# Mutating an antibody Fv against a HesB/YadR/YfhF-family protein

The target is a bacterial protein of the HesB/YadR/YfhF family, and the binder is an antibody Fv made of heavy and light variable domains.

Target sequence: MIITDEAKKILEEAFVSNDCDCLKATLQKSCCGTSLVFYLGKLEDGDEPVSINGISVLMEDDVRKRAESVTITVENGELAIHDDASSGCC

Starting design: VH: QVQLVQSGAEVKKPGASVKVSCKASGYYFALFELHWVRQAPGQGLEWMGRIDAMSGVTKYAPRLQDRVTMTRDTSTSTVYMELSSLRSEDTAVYYCARMQEDTGIDYWGQGTTVTVSS VL: DVVMTQSPLSLPVTLGQPASISCKSSQSLVDSKGETYLHWFQQRPGQSPRRLIYKVSNRASGVPDRFSGSGSGTDFTLKISRVEAEDVGVYYCMQTTHDPDTFGQGTRLEIK

Computed backbone of the complex, before any changes:
């Protein structure tokens, strides 16, 4: 999983604005099978985040494996996901 | 400041469709789900469904899944809810709402009144 | 679907007195990680709802500390320690632990 420097700046702004300190990732069922979904969150006692470009990312082991091909970047001023294992069929 | 601005009121006949828009501003659109909730006159809140802004993944209430479609346009930070085959019982105020997974719905749109009458 | 049952449905209260609203779910709202996604909203007359309490007991930003939430499993309570005139409205519980998300039927708080 890669988080670009541009995406990092946006995420840090979003953490401050929303009183959050991590990015959470989950797998959700979609019409194309399984999709990665990211959202803002707060770390709790016992959480084991990984650090990616200085961003705390909380995800389970199965999500972590699926996320290996993901790049979080910025396109046209908005966060975007590039995922080599997905084609956005929905 | 977070804002969710919805399209204006609609009057429809039974059997028609309605498409309500919800324009988000003041935050990074891709980081949040948007939910649609409706409220019939004098009644409580009914969850209609949600859309993840980044992925476009949707989930609909089972009662509505055959008639509701939610879409988003990331270039305009806008979510759409379309309800087809309208009935008089679909008369309601329709709200879009921003959801943060850990803290629930934190901001609501102003609501859009949809009236279905013959 | 998880059924959320609120009581009472109508709650007349004297200004300055406490109020208590019950919300009961037909299934446990504790997820596989031990988290409980039970939220409370206030809808003042003629307004959109606003968030009061999230995840059982966490007060949202800008909500006065006279509002508190408690409960576990299937039984939850919203308390207002001293009711003020601005508290008139309808209060809803909502669960987001199970799909689909569901609301309670609402409790109308009125001043006697």
């Amino acid at each position: 999983m890669i988080i670009t420097d541009e995406a990092k700046k946006i995420l840090e702004e979003a953490f401050v604005s929303n009183d959050c300190d991590c990015l959470k990732a989950t797998l959700q069922k979609s019409c194309c099978g399984t999709s990665l979904v990211f959202y803002l969150g707060k770390l709790e006692d016992g959480d084991e985040p990984v650090s990616i470009n200085g961003i705390s990312v909380l995800m389970e082991d199965d999500v972590r494996k699926r996320a290996e091909s993901v790049t979080i970047t910025v396109e046209n001023g908005e966060l975007a996901i590039h995922d080599d294992a997905s084609s956005g069929c929905c | 400041q977070v804002q969710l601005v919805q399209s204006g009121a609609e009057v429809k006949k039974p059997g028609a469709s309605v498409k309500v828009s919800c324009k988000a501003s003041g935050y990074y659109f891709a980081l949040f789900e948007l939910h649609w909730v409706r409220q019939a006159p004098g009644q409580g809140l009914e969850w209609m469904g949600r859309i993840d802004a980044m992925s476009g993944v949707t989930k609909y209430a089972p009662r509505l899944q055959d008639r509701v479609t939610m879409t988003r346009d990331t270039s305009t930070s806008t979510v759409y809810m379309e309800l087809s085959s309208l009935r008089s019982e679909d008369t309601a105020v329709y709200y879009c709402a921003r959801m943060q997974e850990d803290t629930g719905i934190d901001y609501w749109g102003q609501g859009t009144t949809v009236t279905v009458s013959s | 679907d998880v059924v959320m049952t609120q009581s009472p449905l109508s709650l007349p209260v004297t200004l300055g007195q406490p109020a208590s609203i019950s919300c009961k779910s037909s299934q446990s709202l504790v997820d596989s990680k031990g988290e409980t996604y039970l939220h409370w909203f206030q809808q003042r007359p003629g307004q959109s709802p606003r968030r009061l309490i999230y995840k059982v007991s966490n007060r949202a930003s800008g909500v006065p500390d006279r509002f508190s939430g408690s409960g576990s499993g299937t039984d939850f309570t919203l308390k207002i320690s001293r009711v003020e005139a601005e508290d008139v409205g309808v209060y809803y519980c909502m669960q987001t632990t199970h799909d689909p998300d569901t609301f309670g039927q609402g409790t109308r708080l009125e001043i006697k």

The site combines hydrophobic target residues from a helix (I10, L11) and from strands (V37, Y39, L40, L79, I81) with charged ones, including K24 and the acidic E13, E44, E60 and E78. Numbering runs sequentially along each chain and follows no antibody convention. Binder residues are labelled heavy or light.

Every structure here, and every gain, loss or tie, is computed rather than measured. Each mutant is made from and compared with the best design so far, called the incumbent.

## 1. Heavy M54T

Heavy M54T, in CDR-H2, is expected to hurt. The long, flexible methionine rests against target I81. Threonine is shorter and more polar, so it probably cannot supply that hydrophobic contact, although the mutant's modelled position is too uncertain to confirm this. The starting design remains the incumbent.

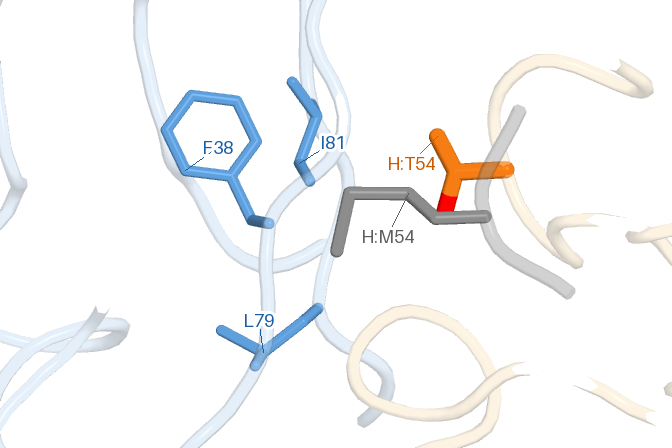
Heavy M54T near target F38, L79 and I81, with the old side chain gray, the new one orange and target residues blue. Throughout, dashed lines are the polar contacts of just the one model drawn; a bond that most other predictions lack is treated as absent in the text.

## 2. Light K33A

Light K33A, in CDR-L1, comes out about level in the prediction. The lysine lies against target E60 and forms a salt bridge with it, whereas alanine makes no lasting contact. The bridge seems to be worth little, as often happens when water can solvate both charges. Lysine stays.

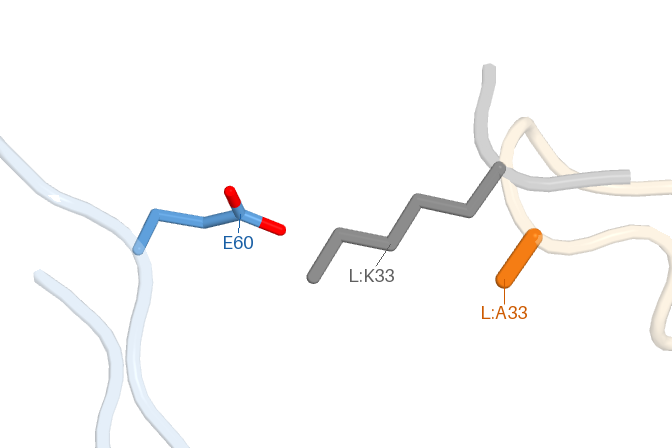
Light K33A beside target E60.

## 3. Heavy Y28F

The calculation disfavors heavy Y28F, in CDR-H1. Tyrosine leans on target I10 and hydrogen-bonds to E13 in the same helix. Phenylalanine keeps the ring but lacks the hydroxyl, which suggests that the polar group matters. No reliable structure of this complex emerges to check that inference, and tyrosine is kept.

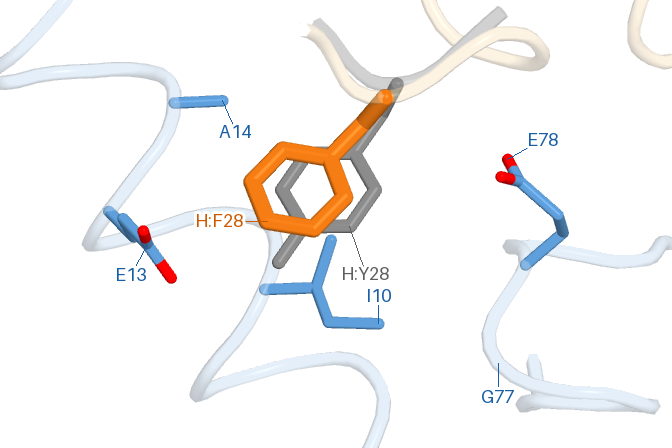
Heavy Y28F with target I10, E13, A14, G77 and E78.

## 4. Heavy L31F

With heavy L31F, also in CDR-H1, the Fv is far less likely to bind, by the model. Leucine nestles among target L11, L40 and L79, while the phenylalanine mutant cannot be placed with confidence. Both side chains are hydrophobic, so the likely problem is shape: a broad, rigid ring may not fit between these leucines. The incumbent stands.

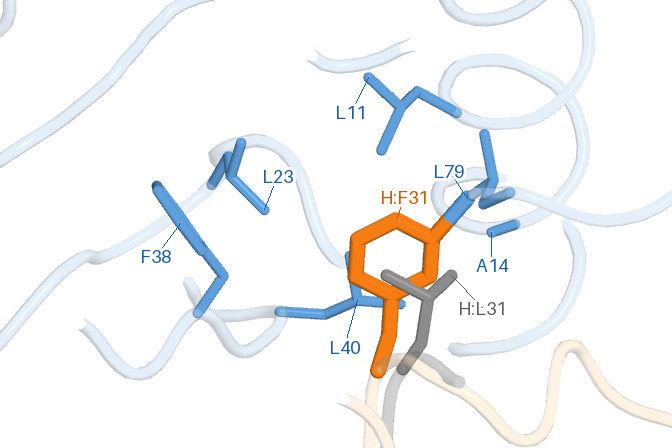
Heavy L31F among target residues including L11, F38, L40 and L79.

## 5. Heavy E101P

Heavy E101P, in CDR-H3, comes out ahead in the prediction. Glutamate and proline both sit against target Y39, so the contacts alone do not explain the gain. Proline's nonpolar ring may suit the aromatic surface better, or its restricted backbone may steady the loop. The mutation is carried forward in a new incumbent.

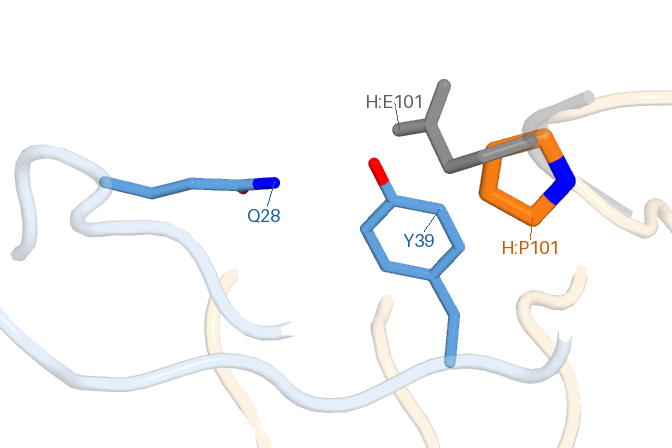
Heavy E101P with target Q28 and Y39.

## 6. Heavy E33D

Heavy E33D, in CDR-H1, is disfavored by the calculation. Neither acid touches the target consistently, which leaves the cause unclear. Shortening the side chain by one carbon might disturb interactions within the antibody. Glutamate is retained.

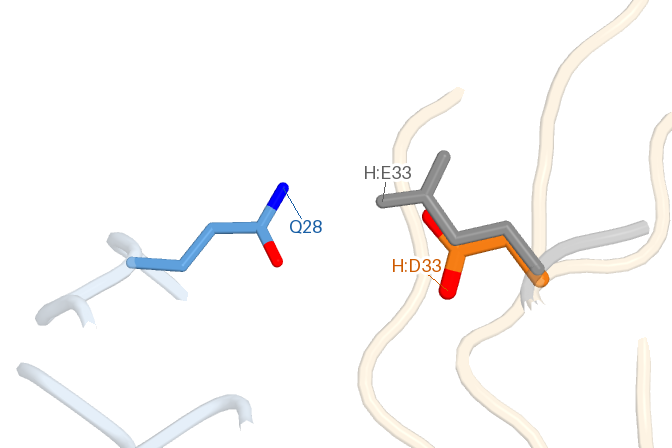
Heavy E33D shown with target Q28.

## 7. Heavy D102E

Heavy D102E, in CDR-H3, is expected to make little difference. Aspartate forms a salt bridge with target K24, and the longer glutamate preserves it while also reaching target Y39. The charge pair apparently tolerates either length, and the added contact brings no clear benefit. The incumbent keeps aspartate.

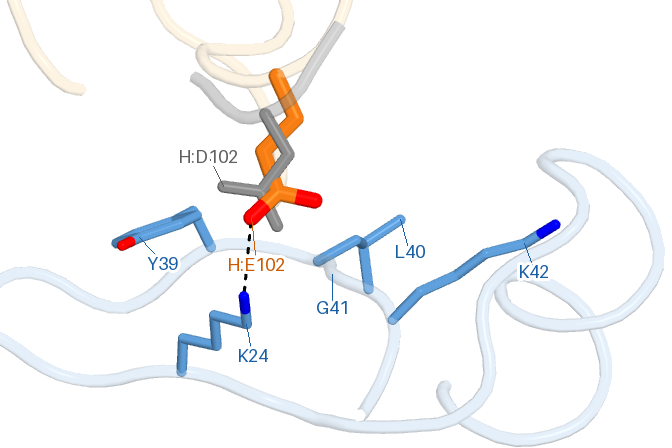
Heavy D102E with target K24, Y39, L40, G41 and K42.

## 8. Heavy F29R

Heavy F29R, in CDR-H1, falls far behind in the prediction. The phenylalanine residue engages target E78 through a backbone hydrogen bond. Arginine forms a salt bridge with E78 instead, but the Fv shifts on the target. Heavy Y27 now meets target I10 and heavy L31 meets target F38, while heavy Y28 loses its hydrogen bond to target E13 and heavy A30 its backbone hydrogen bond to target E78.

The phenylalanine ring may support the loop's shape, in which case a new salt bridge is poor compensation for unsettling its neighbors. The mutation is dropped.

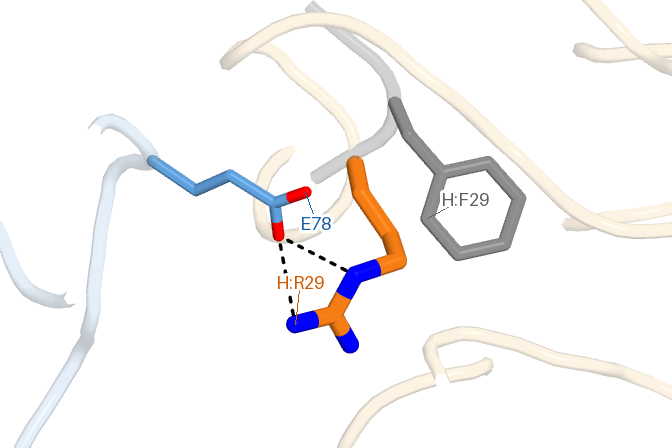
Heavy F29R beside target E78.

## 9. Heavy D102L

By the model, heavy D102L makes binding less likely. Leucine lies against target K24 and Y39 but cannot form aspartate's salt bridge with the lysine. Since glutamate is tolerated here and also touches Y39, negative charge looks like the useful property. Aspartate stays.

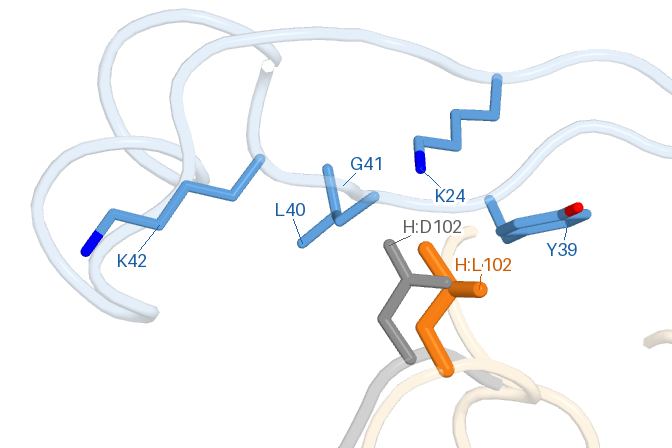
Heavy D102L with target K24, Y39, L40, G41 and K42.

## 10. Heavy F29G

Heavy F29G is expected to hurt badly. Glycine could in principle keep the backbone hydrogen bond to target E78, but the model finds no dependable arrangement for this complex. Removing the ring and freeing the backbone may leave CDR-H1 too loose to present its other residues. The incumbent is unchanged.

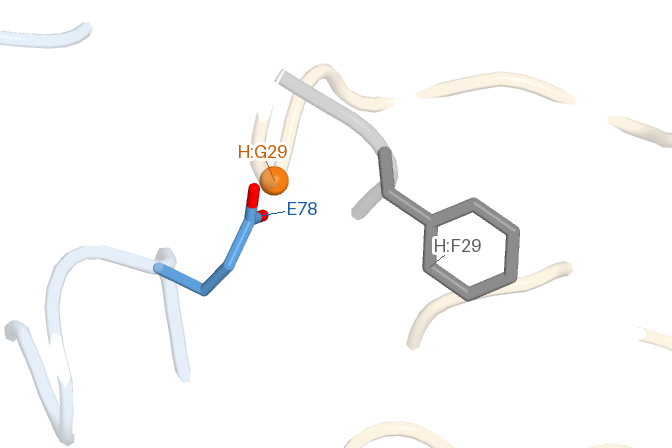
Heavy F29G laid onto the incumbent's pose, beside target E78.

## 11. Heavy F29P

The calculation strongly disfavors heavy F29P. Proline only grazes target E78, and the backbone hydrogen bonds to that residue from heavy positions 29 and 30 disappear. Heavy L31 regains contact with target L11 and heavy R98 a hydrogen bond to target N18, both seen in the starting design, but these do not make up the loss. Proline has no backbone NH and restricts the chain's angles, which probably distorts this part of the loop. Phenylalanine remains.

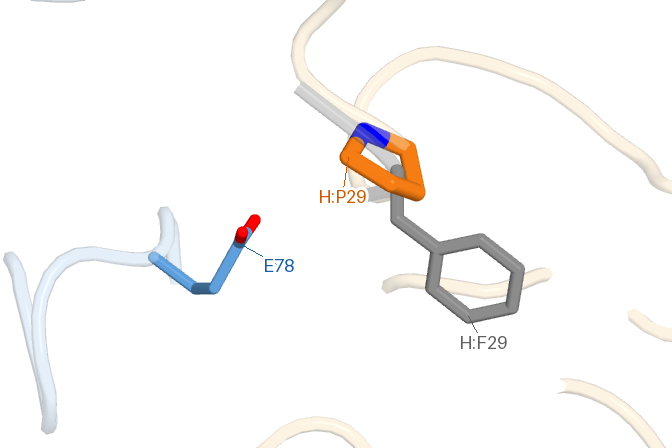
Heavy F29P next to target E78.

## 12. Light K33R

Light K33R leaves the Fv about as likely to bind, by the model. Lysine's salt bridge with target E60 gives way to one between arginine and target D47. Together with the alanine result, this suggests that neither the presence of a bridge here nor its partner matters much. Lysine is kept.

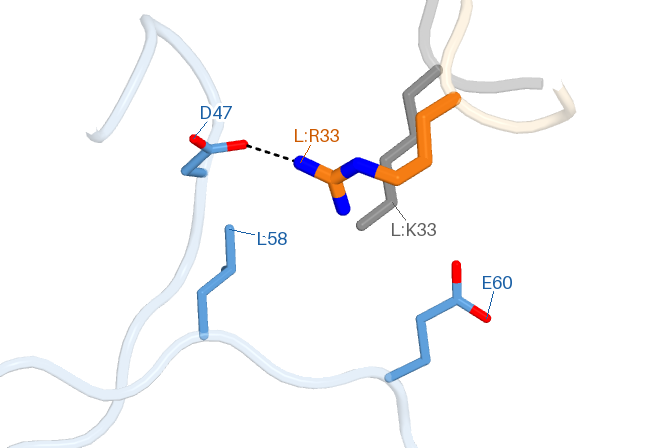
Light K33R with target D47, L58 and E60.

## 13. Light E35H

Light E35H, in CDR-L1, is favored by the calculation. Glutamate puts a negative charge close to target E44, itself negative, whereas histidine hydrogen-bonds to it. The gain plausibly comes from relieving repulsion, adding the bond, or both, and this mutant cannot separate those effects. The mutation joins heavy E101P in the incumbent.

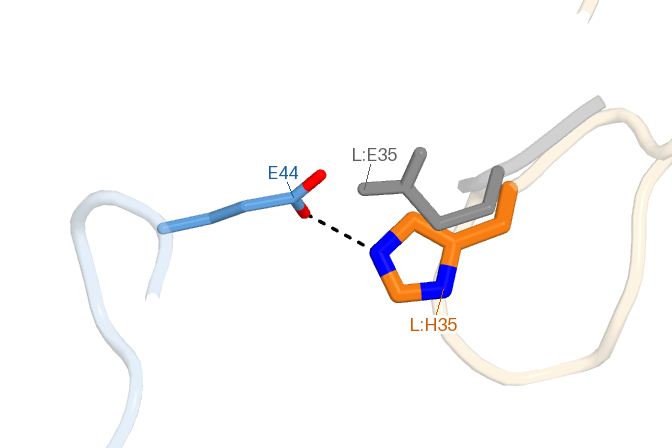
Light E35H beside target E44.

## 14. Heavy A30T

Heavy A30T, in CDR-H1, is expected to help. Alanine makes a backbone hydrogen bond to target E78 and touches target L79. Threonine keeps that bond, fits against E78, and adds hydrogen bonds to E78 and the L79 backbone. Its small, hydroxyl-bearing side chain seems to satisfy polar groups on this strand that a methyl cannot. This mutant becomes the incumbent.

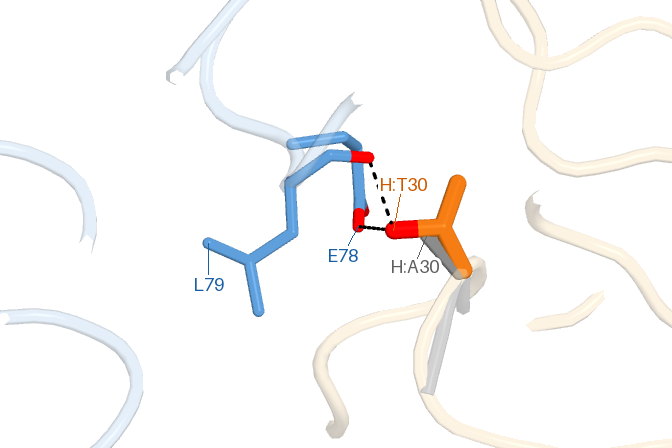
Heavy A30T with target E78 and L79.

## 15. Heavy F29W

Heavy F29W comes out behind in the prediction. Tryptophan preserves the backbone hydrogen bond to target E78 and also presses against that residue, while heavy L31 gains contact with target L11. However, heavy T30 loses its backbone and side-chain hydrogen bonds to E78.

The penalty is milder than for arginine, glycine or proline. A reasonable reading is that an aromatic ring supports the loop, but an oversized one disturbs its neighbor. The incumbent holds.

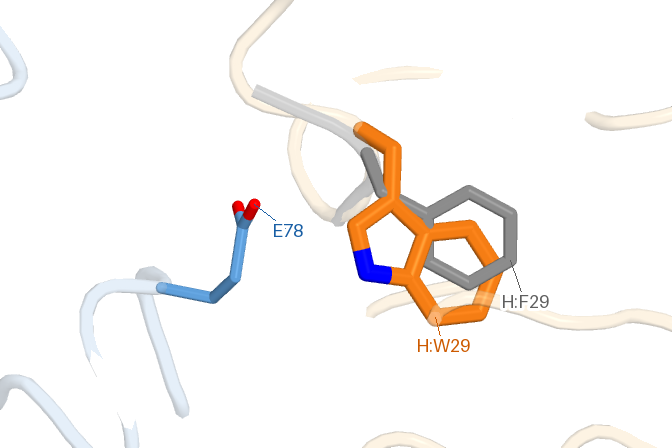
Heavy F29W alongside target E78.

## The final design

The best design carries heavy A30T, heavy E101P and light E35H. By the model, it is far more likely to bind than the start, and its interface is predicted with confidence.

Final sequence: VH: QVQLVQSGAEVKKPGASVKVSCKASGYYFTLFELHWVRQAPGQGLEWMGRIDAMSGVTKYAPRLQDRVTMTRDTSTSTVYMELSSLRSEDTAVYYCARMQPDTGIDYWGQGTTVTVSS VL: DVVMTQSPLSLPVTLGQPASISCKSSQSLVDSKGHTYLHWFQQRPGQSPRRLIYKVSNRASGVPDRFSGSGSGTDFTLKISRVEAEDVGVYYCMQTTHDPDTFGQGTRLEIK

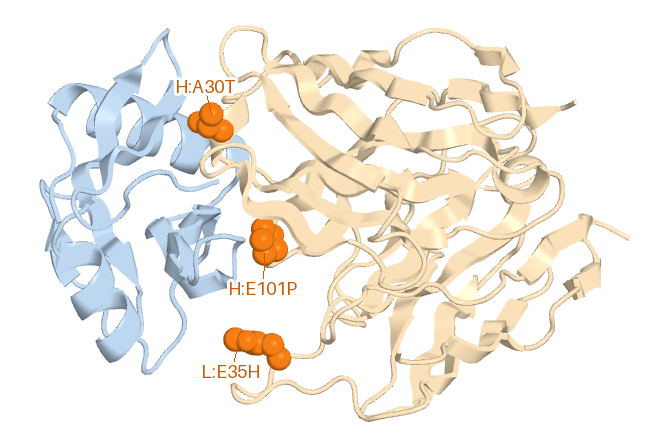
The whole final complex, with the target pale blue, the binder pale orange and the side chains that differ from the start as orange spheres.

## What this target wants from a binder

The predictions favor a hydrophobic center supplied by the heavy chain. Heavy L31 meets target L40 and L79, and heavy M54 meets target L79 and I81. Size appears to matter at both, with leucine preferred over a bulkier ring and methionine over a short polar residue. Heavy F32 against target L40, and heavy D52 and V57 against target V37, extend this surface, though no mutant tests them.

Around that center, the calculation favors well-matched polar partners: tyrosine at heavy 28 for target E13, threonine at heavy 30 for target E78 and the L79 backbone, either acid at heavy 102 for target K24, and histidine at light 35 for target E44. It also prefers proline at heavy 101, against target Y39. Light 33 tolerates both alanine and arginine.

The predictions argue against placing an acid beside target E44, or trading the charge at heavy 102 for hydrophobic contact. They also argue against treating a side chain as dispensable because it makes little contact with the target. Phenylalanine at heavy 29 and glutamate at heavy 33 are favored over every replacement tried, perhaps because they hold CDR-H1 in the shape this site requires.